The target was a cupin domain-containing protein from Mycoplasmopsis, possibly a single domain of it.

Target sequence: MNKFNNNIFEIPKLEKNSELSYRYLKTDNCRVEIIYSNEATTAWTEEDAIEVAFLLKGTAVVEEKGFVKTVLSAGEGIKIDAKAQHRVVSTSSDAIWLVVYTD

Starting nanobody binder, numbered sequentially along the chain: QVQLVESGGGLVRPGGSLRLSCAASGSILSFFYMGWYRQAPGKQRELVARIYFNGNPDYADSVKGRFTISRDNAKNAVYLQMNSLKPEDTAVYYCNAAPGWDGLDEYWGQGTQVTVSS

The predicted pose of the binder on its target:
């Protein structure tokens, strides 16, 4: 058993309109990251993997191309299919995400 | 292409001090941790100190109280302040950094010589 040497709720310093991503696990089929967002907006993007994202703290608005925007509060999450185009429309200054990418 | 570049090694008398620096060049990455290993002649490479992105350090028992690690996330840089140096600290010191806690895809510097001699 290996305890992580940090608390994910201790938000690192980051600039407005930015995100920082830290990987906790990578296997052949899966990766697990914690993402910190500060009033962030991202360009349209896609992943080859299935993405499951939970908002652990803060608020966010996300969008999948061709669908209405989704508002998230802390404790809520989404699944994004592989290759689906999506973006972050906005976040609060203190947003923390748990993200799992899998085949 | 990411390269780690060390500096600050040299020759010092016992009881002296040195400060090692390491910075990443090339593409910008978020490093989960950065740190220092050392290897003396005829010995295995050993962890000296490691610091996580939130500022928490981890030290080898042999250097606790004498060495201090710190990092500058904006510069992707890590520093090792080495005080009360002993002949046993003589080694090549290597900068190390990884994007993930798991240690996969880690980067290594070329090493800088530290020599502590009477």
């Amino acid at each position: 058993m290996n305890k992580f040497n940090n608390n994910i709720f201790e938000i690192p310093k980051l600039e407005k309109n930015s995100e920082l991503s830290y990987r906790y696990l990578k296997t052949d089929n899966c990766r697990v990251e914690i993402i910190y967002s500060n009033e962030a907006t991202t360009a349209w993007t896609e992943e080859d993997a299935i993405e499951v994202a939970f908002l652990l703290k803060g608020t966010a608005v996300v969008e999948e191309k061709g669908f209405v925007k989704t508002v998230l509060s802390a404790g809520e999450g989404i699944k994004i299919d592989a290759k689906a185009q999506h973006r972050v429309v906005s976040t609060s200054s203190d947003a923390i995400w748990l993200v799992v990418y899998t085949d | 292409q990411v390269q780690l570049v060390e500096s600050g090694g040299g020759l010092v008398r016992p009881g002296g001090s040195l400060r090692l620096s390491c910075a990443a060049s090339g593409s910008i990455l978020s490093f989960f941790y950065m740190g220092w290993y050392r290897q003396a002649p005829g010995k295995q490479r050993e962890l000296v100190a490691r610091i996580y992105f939130n500022g928490n350090p981890d030290y080898a028992d042999s250097v606790k109280g004498r060495f201090t690690i710190s990092r500058d996330n904006a510069k992707n840089a890590v520093y090792l302040q080495m005080n009360s140096l002993k002949p046993e600290d003589t080694a090549v010191y290597y900068c190390n950094a990884a994007p993930g806690w798991d240690g996969l895809d880690e980067y290594w510097g070329q090493g800088t010589q530290v020599t502590v001699s009477s």

All structures and binding outcomes described here were computed, and none was measured experimentally.

## Round 1

Of the starting design and the S30M+F53L variant, the better predicted binder was the starting design. Binder Ser30 in CDR1 had rested against target Tyr22, and Phe53 in CDR2 against target Asn6, Tyr22 and Tyr36. The variant had no reliable pose. Leucine may have fitted the tyrosines less well than a flat ring, although the effect of Met30 could not be separated.

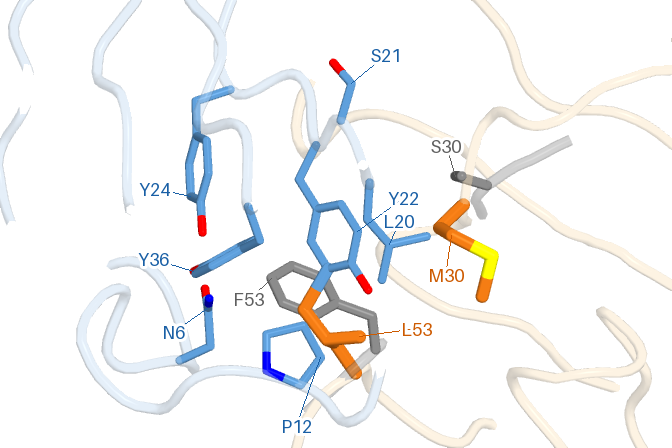
S30M and F53L near target Asn6, Tyr22 and Tyr36, with old side chains gray, new ones orange and target residues blue. Throughout, dashed lines are the polar contacts of just the one model drawn; a bond that most other predictions lack is treated as absent in the text.

## Round 2

With N54S+P57G+D58L made in CDR2, binding was predicted to be poorer. Only Asn54 had made steady contact, against target Asn6, and the variant could not be placed with confidence. Serine shortened that side chain, while exchanging proline for glycine may have loosened the loop.

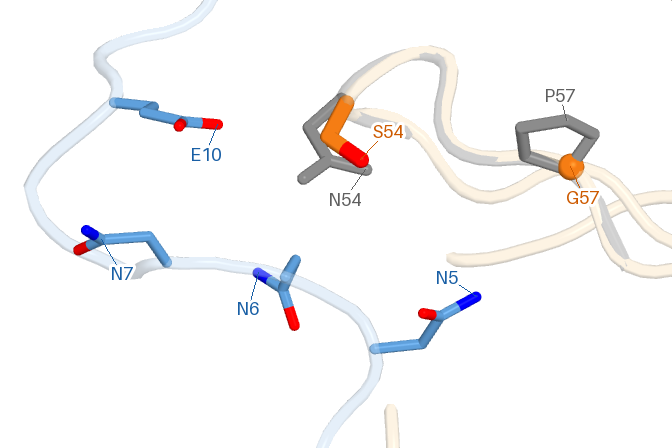
N54S and P57G near target Asn5, Asn6 and Glu10, with the variant overlaid on the parent's pose.

## Round 3

Carrying L104W+D105E in CDR3, the modelled complex appeared less stable than that of the parent sequence. Leu104 had lain against target Lys26 and hydrogen-bonded through its backbone to target Arg23, while Asp105 formed salt bridges with both. No dependable pose emerged. Glutamate preserved the charge, so its extra length or the bulk of tryptophan may have been responsible.

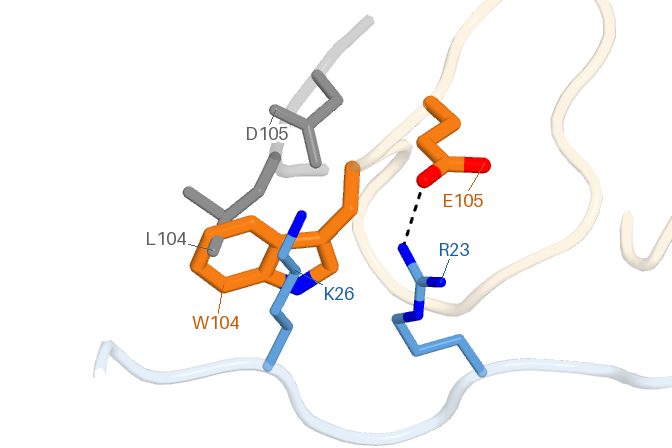
L104W and D105E beside target Arg23 and Lys26.

## Round 4

Once F31Y+Y52R+D105F was introduced, the binder was predicted to hold the target more loosely. Phe31 had only grazed target Tyr22, and Tyr52 had leaned on target Asn5. The variant's placement was uncertain. Phe105 could not form salt bridges with target Arg23 and Lys26, a plausible cost, though not an isolated one.

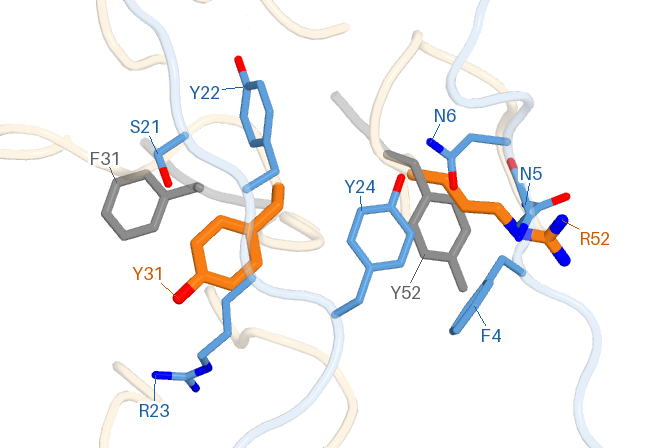
F31Y and Y52R near target Asn5 and Tyr22, with the variant overlaid on the parent's pose.

## Round 5

The S30G+D102L variant's predicted affinity sank below that of the parent sequence. Asp102 in CDR3 had paired with target Arg23 and hydrogen-bonded to the backbone of target Lys26. A leucine side chain could do neither, and glycine removed the small side chain beside target Tyr22. Either loss might explain why no convincing pose was found.

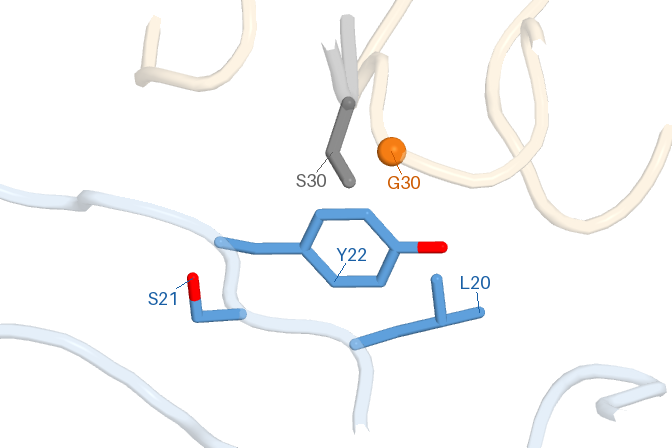
S30G beside target Leu20, Ser21 and Tyr22.

## Round 6

Between the parent sequence and F32V+Y52G+L104I, the predictions favored the parent. Phe32 in CDR1 had spread across the target strand at Tyr22, Arg23 and Tyr24. Valine offered less surface there, glycine left no side chain against target Asn5, and isoleucine altered the shape beside target Lys26. The binding mode became uncertain, perhaps through the combined loss of packing.

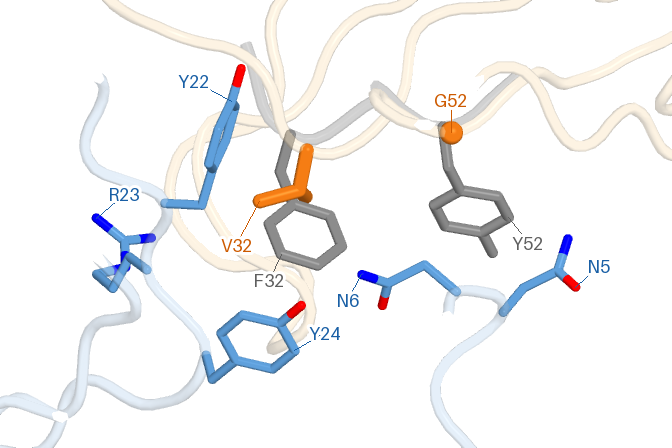
F32V and Y52G near target Asn5, Tyr22, Arg23 and Tyr24.

## Round 7

With N56H+D102M+D105N, binding was expected to be poorer. Asn56 in CDR2 had hydrogen-bonded to the backbone of target Asn5, and the aspartates had complemented target Arg23 and Lys26. The variant found no settled position. Removing negative charge from this basic patch was a likely cause, although His56 may have contributed.

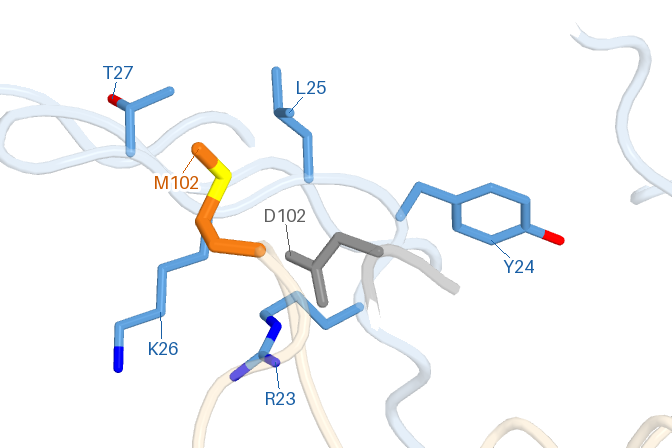
D102M near target Arg23, Leu25 and Lys26, with the variant overlaid on the parent's pose.

## Round 8

Carrying S30E+F32L+N54L, the predicted complex appeared less stable than the parent's. The changes put a charge beside target Tyr22, removed the ring lying across target Tyr22 to Tyr24, and replaced an amide near target Asn6 with a hydrophobic group. Without a trustworthy pose, the loss could not be assigned among them.

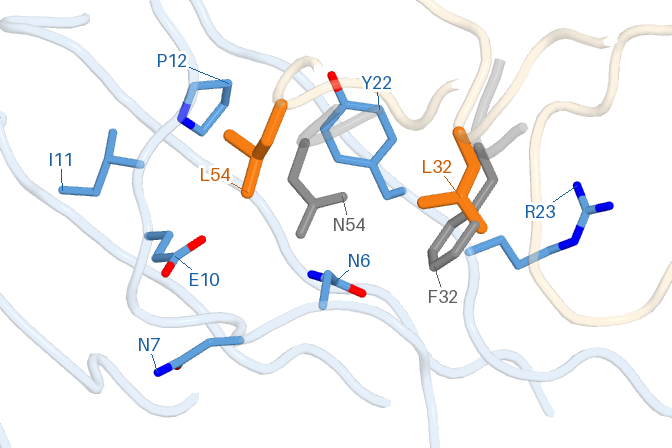
N54L and F32L near target Asn6, Glu10, Pro12 and Tyr22.

## Round 9

With F31W+F53M in place, the binder was modelled as binding more loosely. Tryptophan enlarged a residue at the fringe of target Tyr22, and flexible methionine replaced the ring against target Asn6, Tyr22 and Tyr36. The pose was unresolved. As in round 1, the result suggested a preference for an aromatic ring at binder position 53 without isolating it.

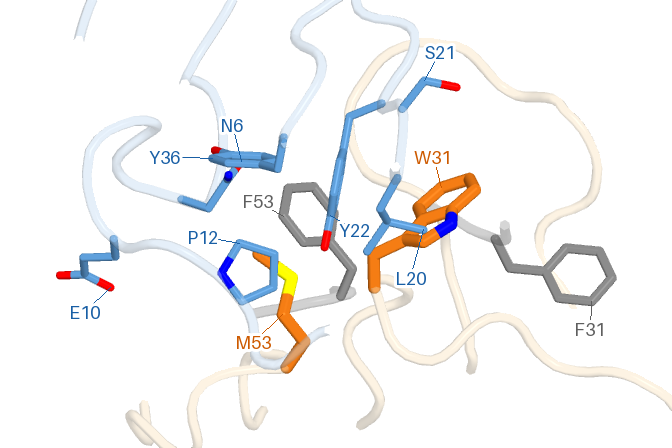
F53M and F31W near target Asn6, Tyr22 and Tyr36.

## Round 10

The N54L+L104K variant's predicted affinity rose far above the parent's. Whereas Asn54 had touched only target Asn6, Leu54 also reached Glu10 and Pro12 in the target's loop, whose nonpolar carbons probably suited leucine. Lys104 kept the backbone hydrogen bond to target Arg23 and exchanged packing against target Lys26 for a hydrogen bond to its backbone.

Neither change could be credited alone. N54L had also been present in round 8, so its effect evidently depended on, or was outweighed by, the accompanying changes. The variant became the parent sequence.

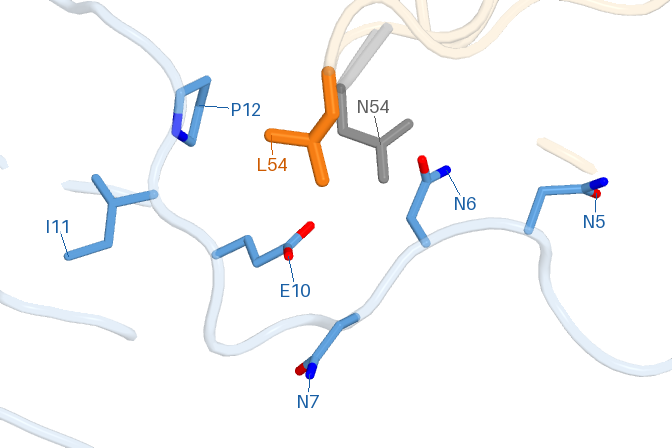
N54L beside target Asn6, Glu10 and Pro12.

## Round 11

Of the parent sequence and L29D+F32Y+Y52N, the better predicted binder was the variant. Tyr32 kept a ring against target Tyr22 and Tyr24, no longer packed against Arg23, and now touched and hydrogen-bonded to target Asn6. Asn52 replaced packing on target Asn5 with a hydrogen bond to its backbone. Asp29, like Leu29, made no steady contact.

Elsewhere, binder Tyr33 gained a hydrogen bond to target Asn5 and binder Trp101 met target Tyr24, while binder Asn56 lost its bond to the Asn5 backbone. The added polar groups plausibly suited this asparagine-rich target loop. All three changes were carried forward.

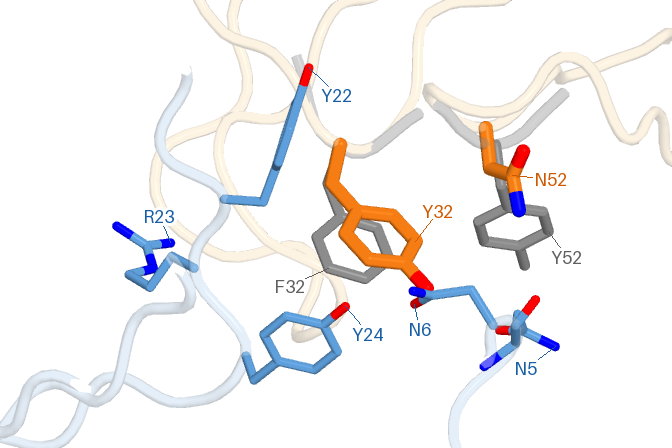
F32Y and Y52N near target Asn5, Asn6, Tyr22 and Tyr24.

## Round 12

With S30P+D102E, binding was predicted to be far poorer. In the parent sequence, Ser30 now hydrogen-bonded to the backbone of target Ser21 and lay against Ser21 and Tyr22. The variant had no credible pose. Proline may have distorted CDR1, or glutamate may have been too long to engage target Arg23 and the Lys26 backbone together as Asp102 had.

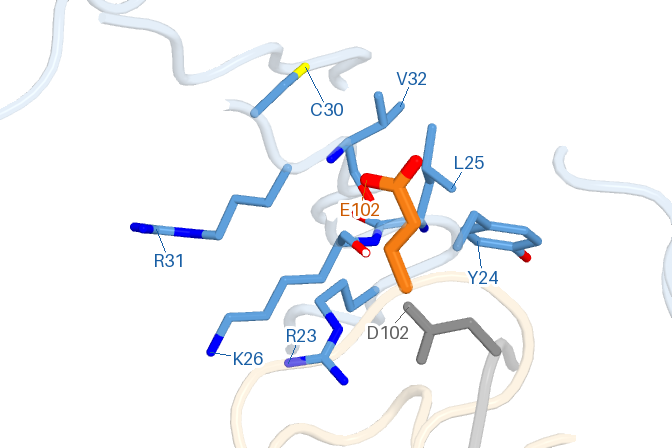
D102E near target Arg23 and Lys26, with the variant overlaid on the parent's pose.

## Round 13

Carrying D29I alone, the modelled complex appeared far less stable than the parent's and lacked a well-defined pose. Asp29 had made no steady contact with the target, so the contacts did not explain the result. An effect on the shape of CDR1 was possible.

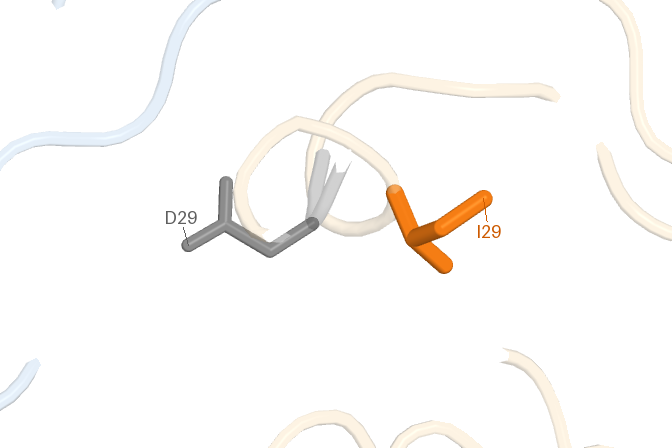
D29I with the variant overlaid on the parent's pose, and no target residue near enough to be drawn.

## Round 14

Once S30R was made, the binder was predicted to bind more tightly. Arg30 gave up serine's hydrogen bond to the backbone of target Ser21 and only brushed Leu20, Ser21 and Tyr22. However, binder Asp29 now lay against target Leu20 and hydrogen-bonded through its backbone to target Tyr22, and binder Tyr32 gained a bond to the backbone of target Asn5. The benefit therefore seemed indirect, arising from a reseated CDR1. Arg30 joined the parent sequence.

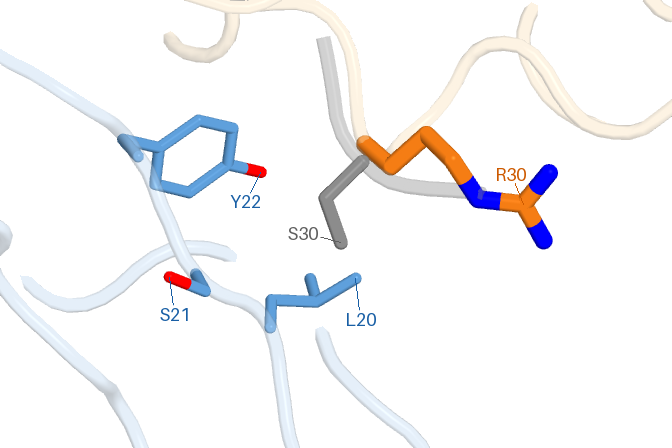
S30R beside target Leu20, Ser21 and Tyr22.

## Round 15

The D102N+D105N variant's computed affinity fell far below the parent's. Asp102 had contacted target Arg23, Leu25 and the Lys26 backbone, and Asp105 had paired with Arg23 and Lys26. No reliable pose remained. Because asparagine retains aspartate's size without its charge, this result pointed to the salt bridges, though it did not distinguish the two positions.

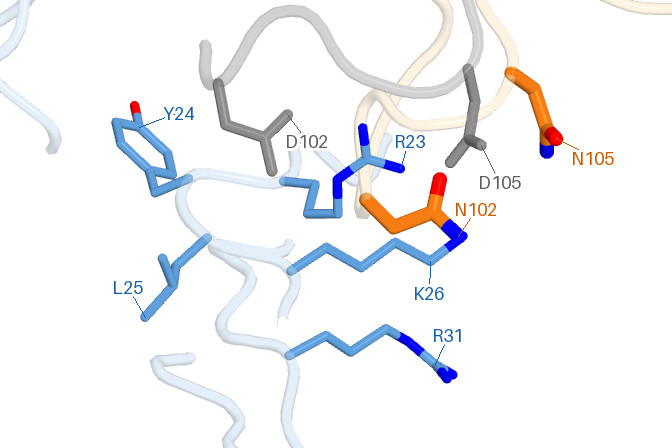
D102N and D105N near target Arg23 and Lys26, with the variant overlaid on the parent's pose.

## Round 16

Between the parent sequence and R30N, the better predicted binder was the parent. Asn30 packed against target Leu20 and Tyr22 more firmly than arginine had, and binder Lys104 gained packing against target Lys26. However, binder Asp29 lost its contacts with target Leu20 and Tyr22, and binder Tyr32 left Tyr22. This supported the inference that position 30 mattered through the placement of its neighbors.

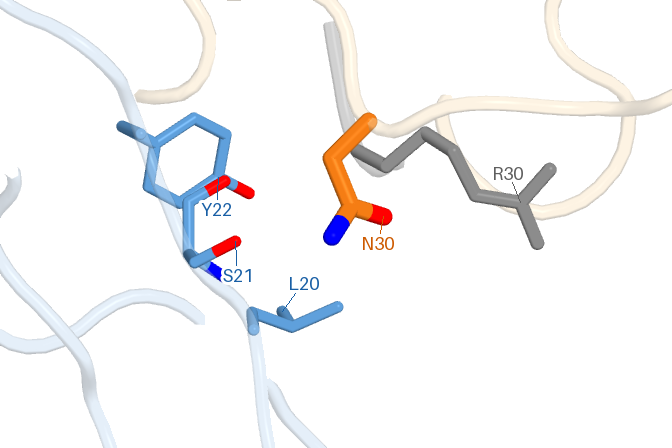
R30N beside target Leu20, Ser21 and Tyr22.

## Final design and target preferences

The best design was that of round 14, carrying L29D+S30R+F32Y+Y52N+N54L+L104K. Its interface was modelled with confidence, and its predicted binding was far better than that of the starting design.

Final sequence: QVQLVESGGGLVRPGGSLRLSCAASGSIDRFYYMGWYRQAPGKQRELVARINFLGNPDYADSVKGRFTISRDNAKNAVYLQMNSLKPEDTAVYYCNAAPGWDGKDEYWGQGTQVTVSS

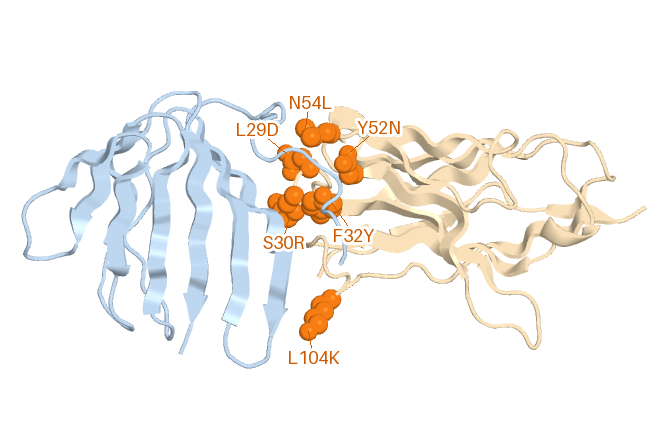
The final complex, with the target pale blue, the binder pale orange and side chains differing from the start shown as orange spheres.

At the target's basic patch, Arg23 and Lys26, the predictions favored aspartates at binder positions 102 and 105, with Lys104 hydrogen-bonding alongside. Trp101, never varied, paired its backbone with target Arg23 and contacted target Asn2, Phe4, Asn5 and Tyr24.

Around target Asn5 and Asn6, they favored hydrogen-bonding side chains, supplied by binder Tyr32, Tyr33 and Asn52. The target's tyrosines were best served by rings at binder positions 32 and 53, and target Glu10 and Pro12 by the hydrophobic Leu54. Beside target Leu20 and Tyr22, Asp29 with Arg30 was preferred, apparently for how it seated CDR1.

The predictions disfavored variants that neutralized or lengthened the CDR3 aspartates or removed the ring at position 32 or 53, although those changes were always tested in combination. The single changes to avoid were D29I and R30N.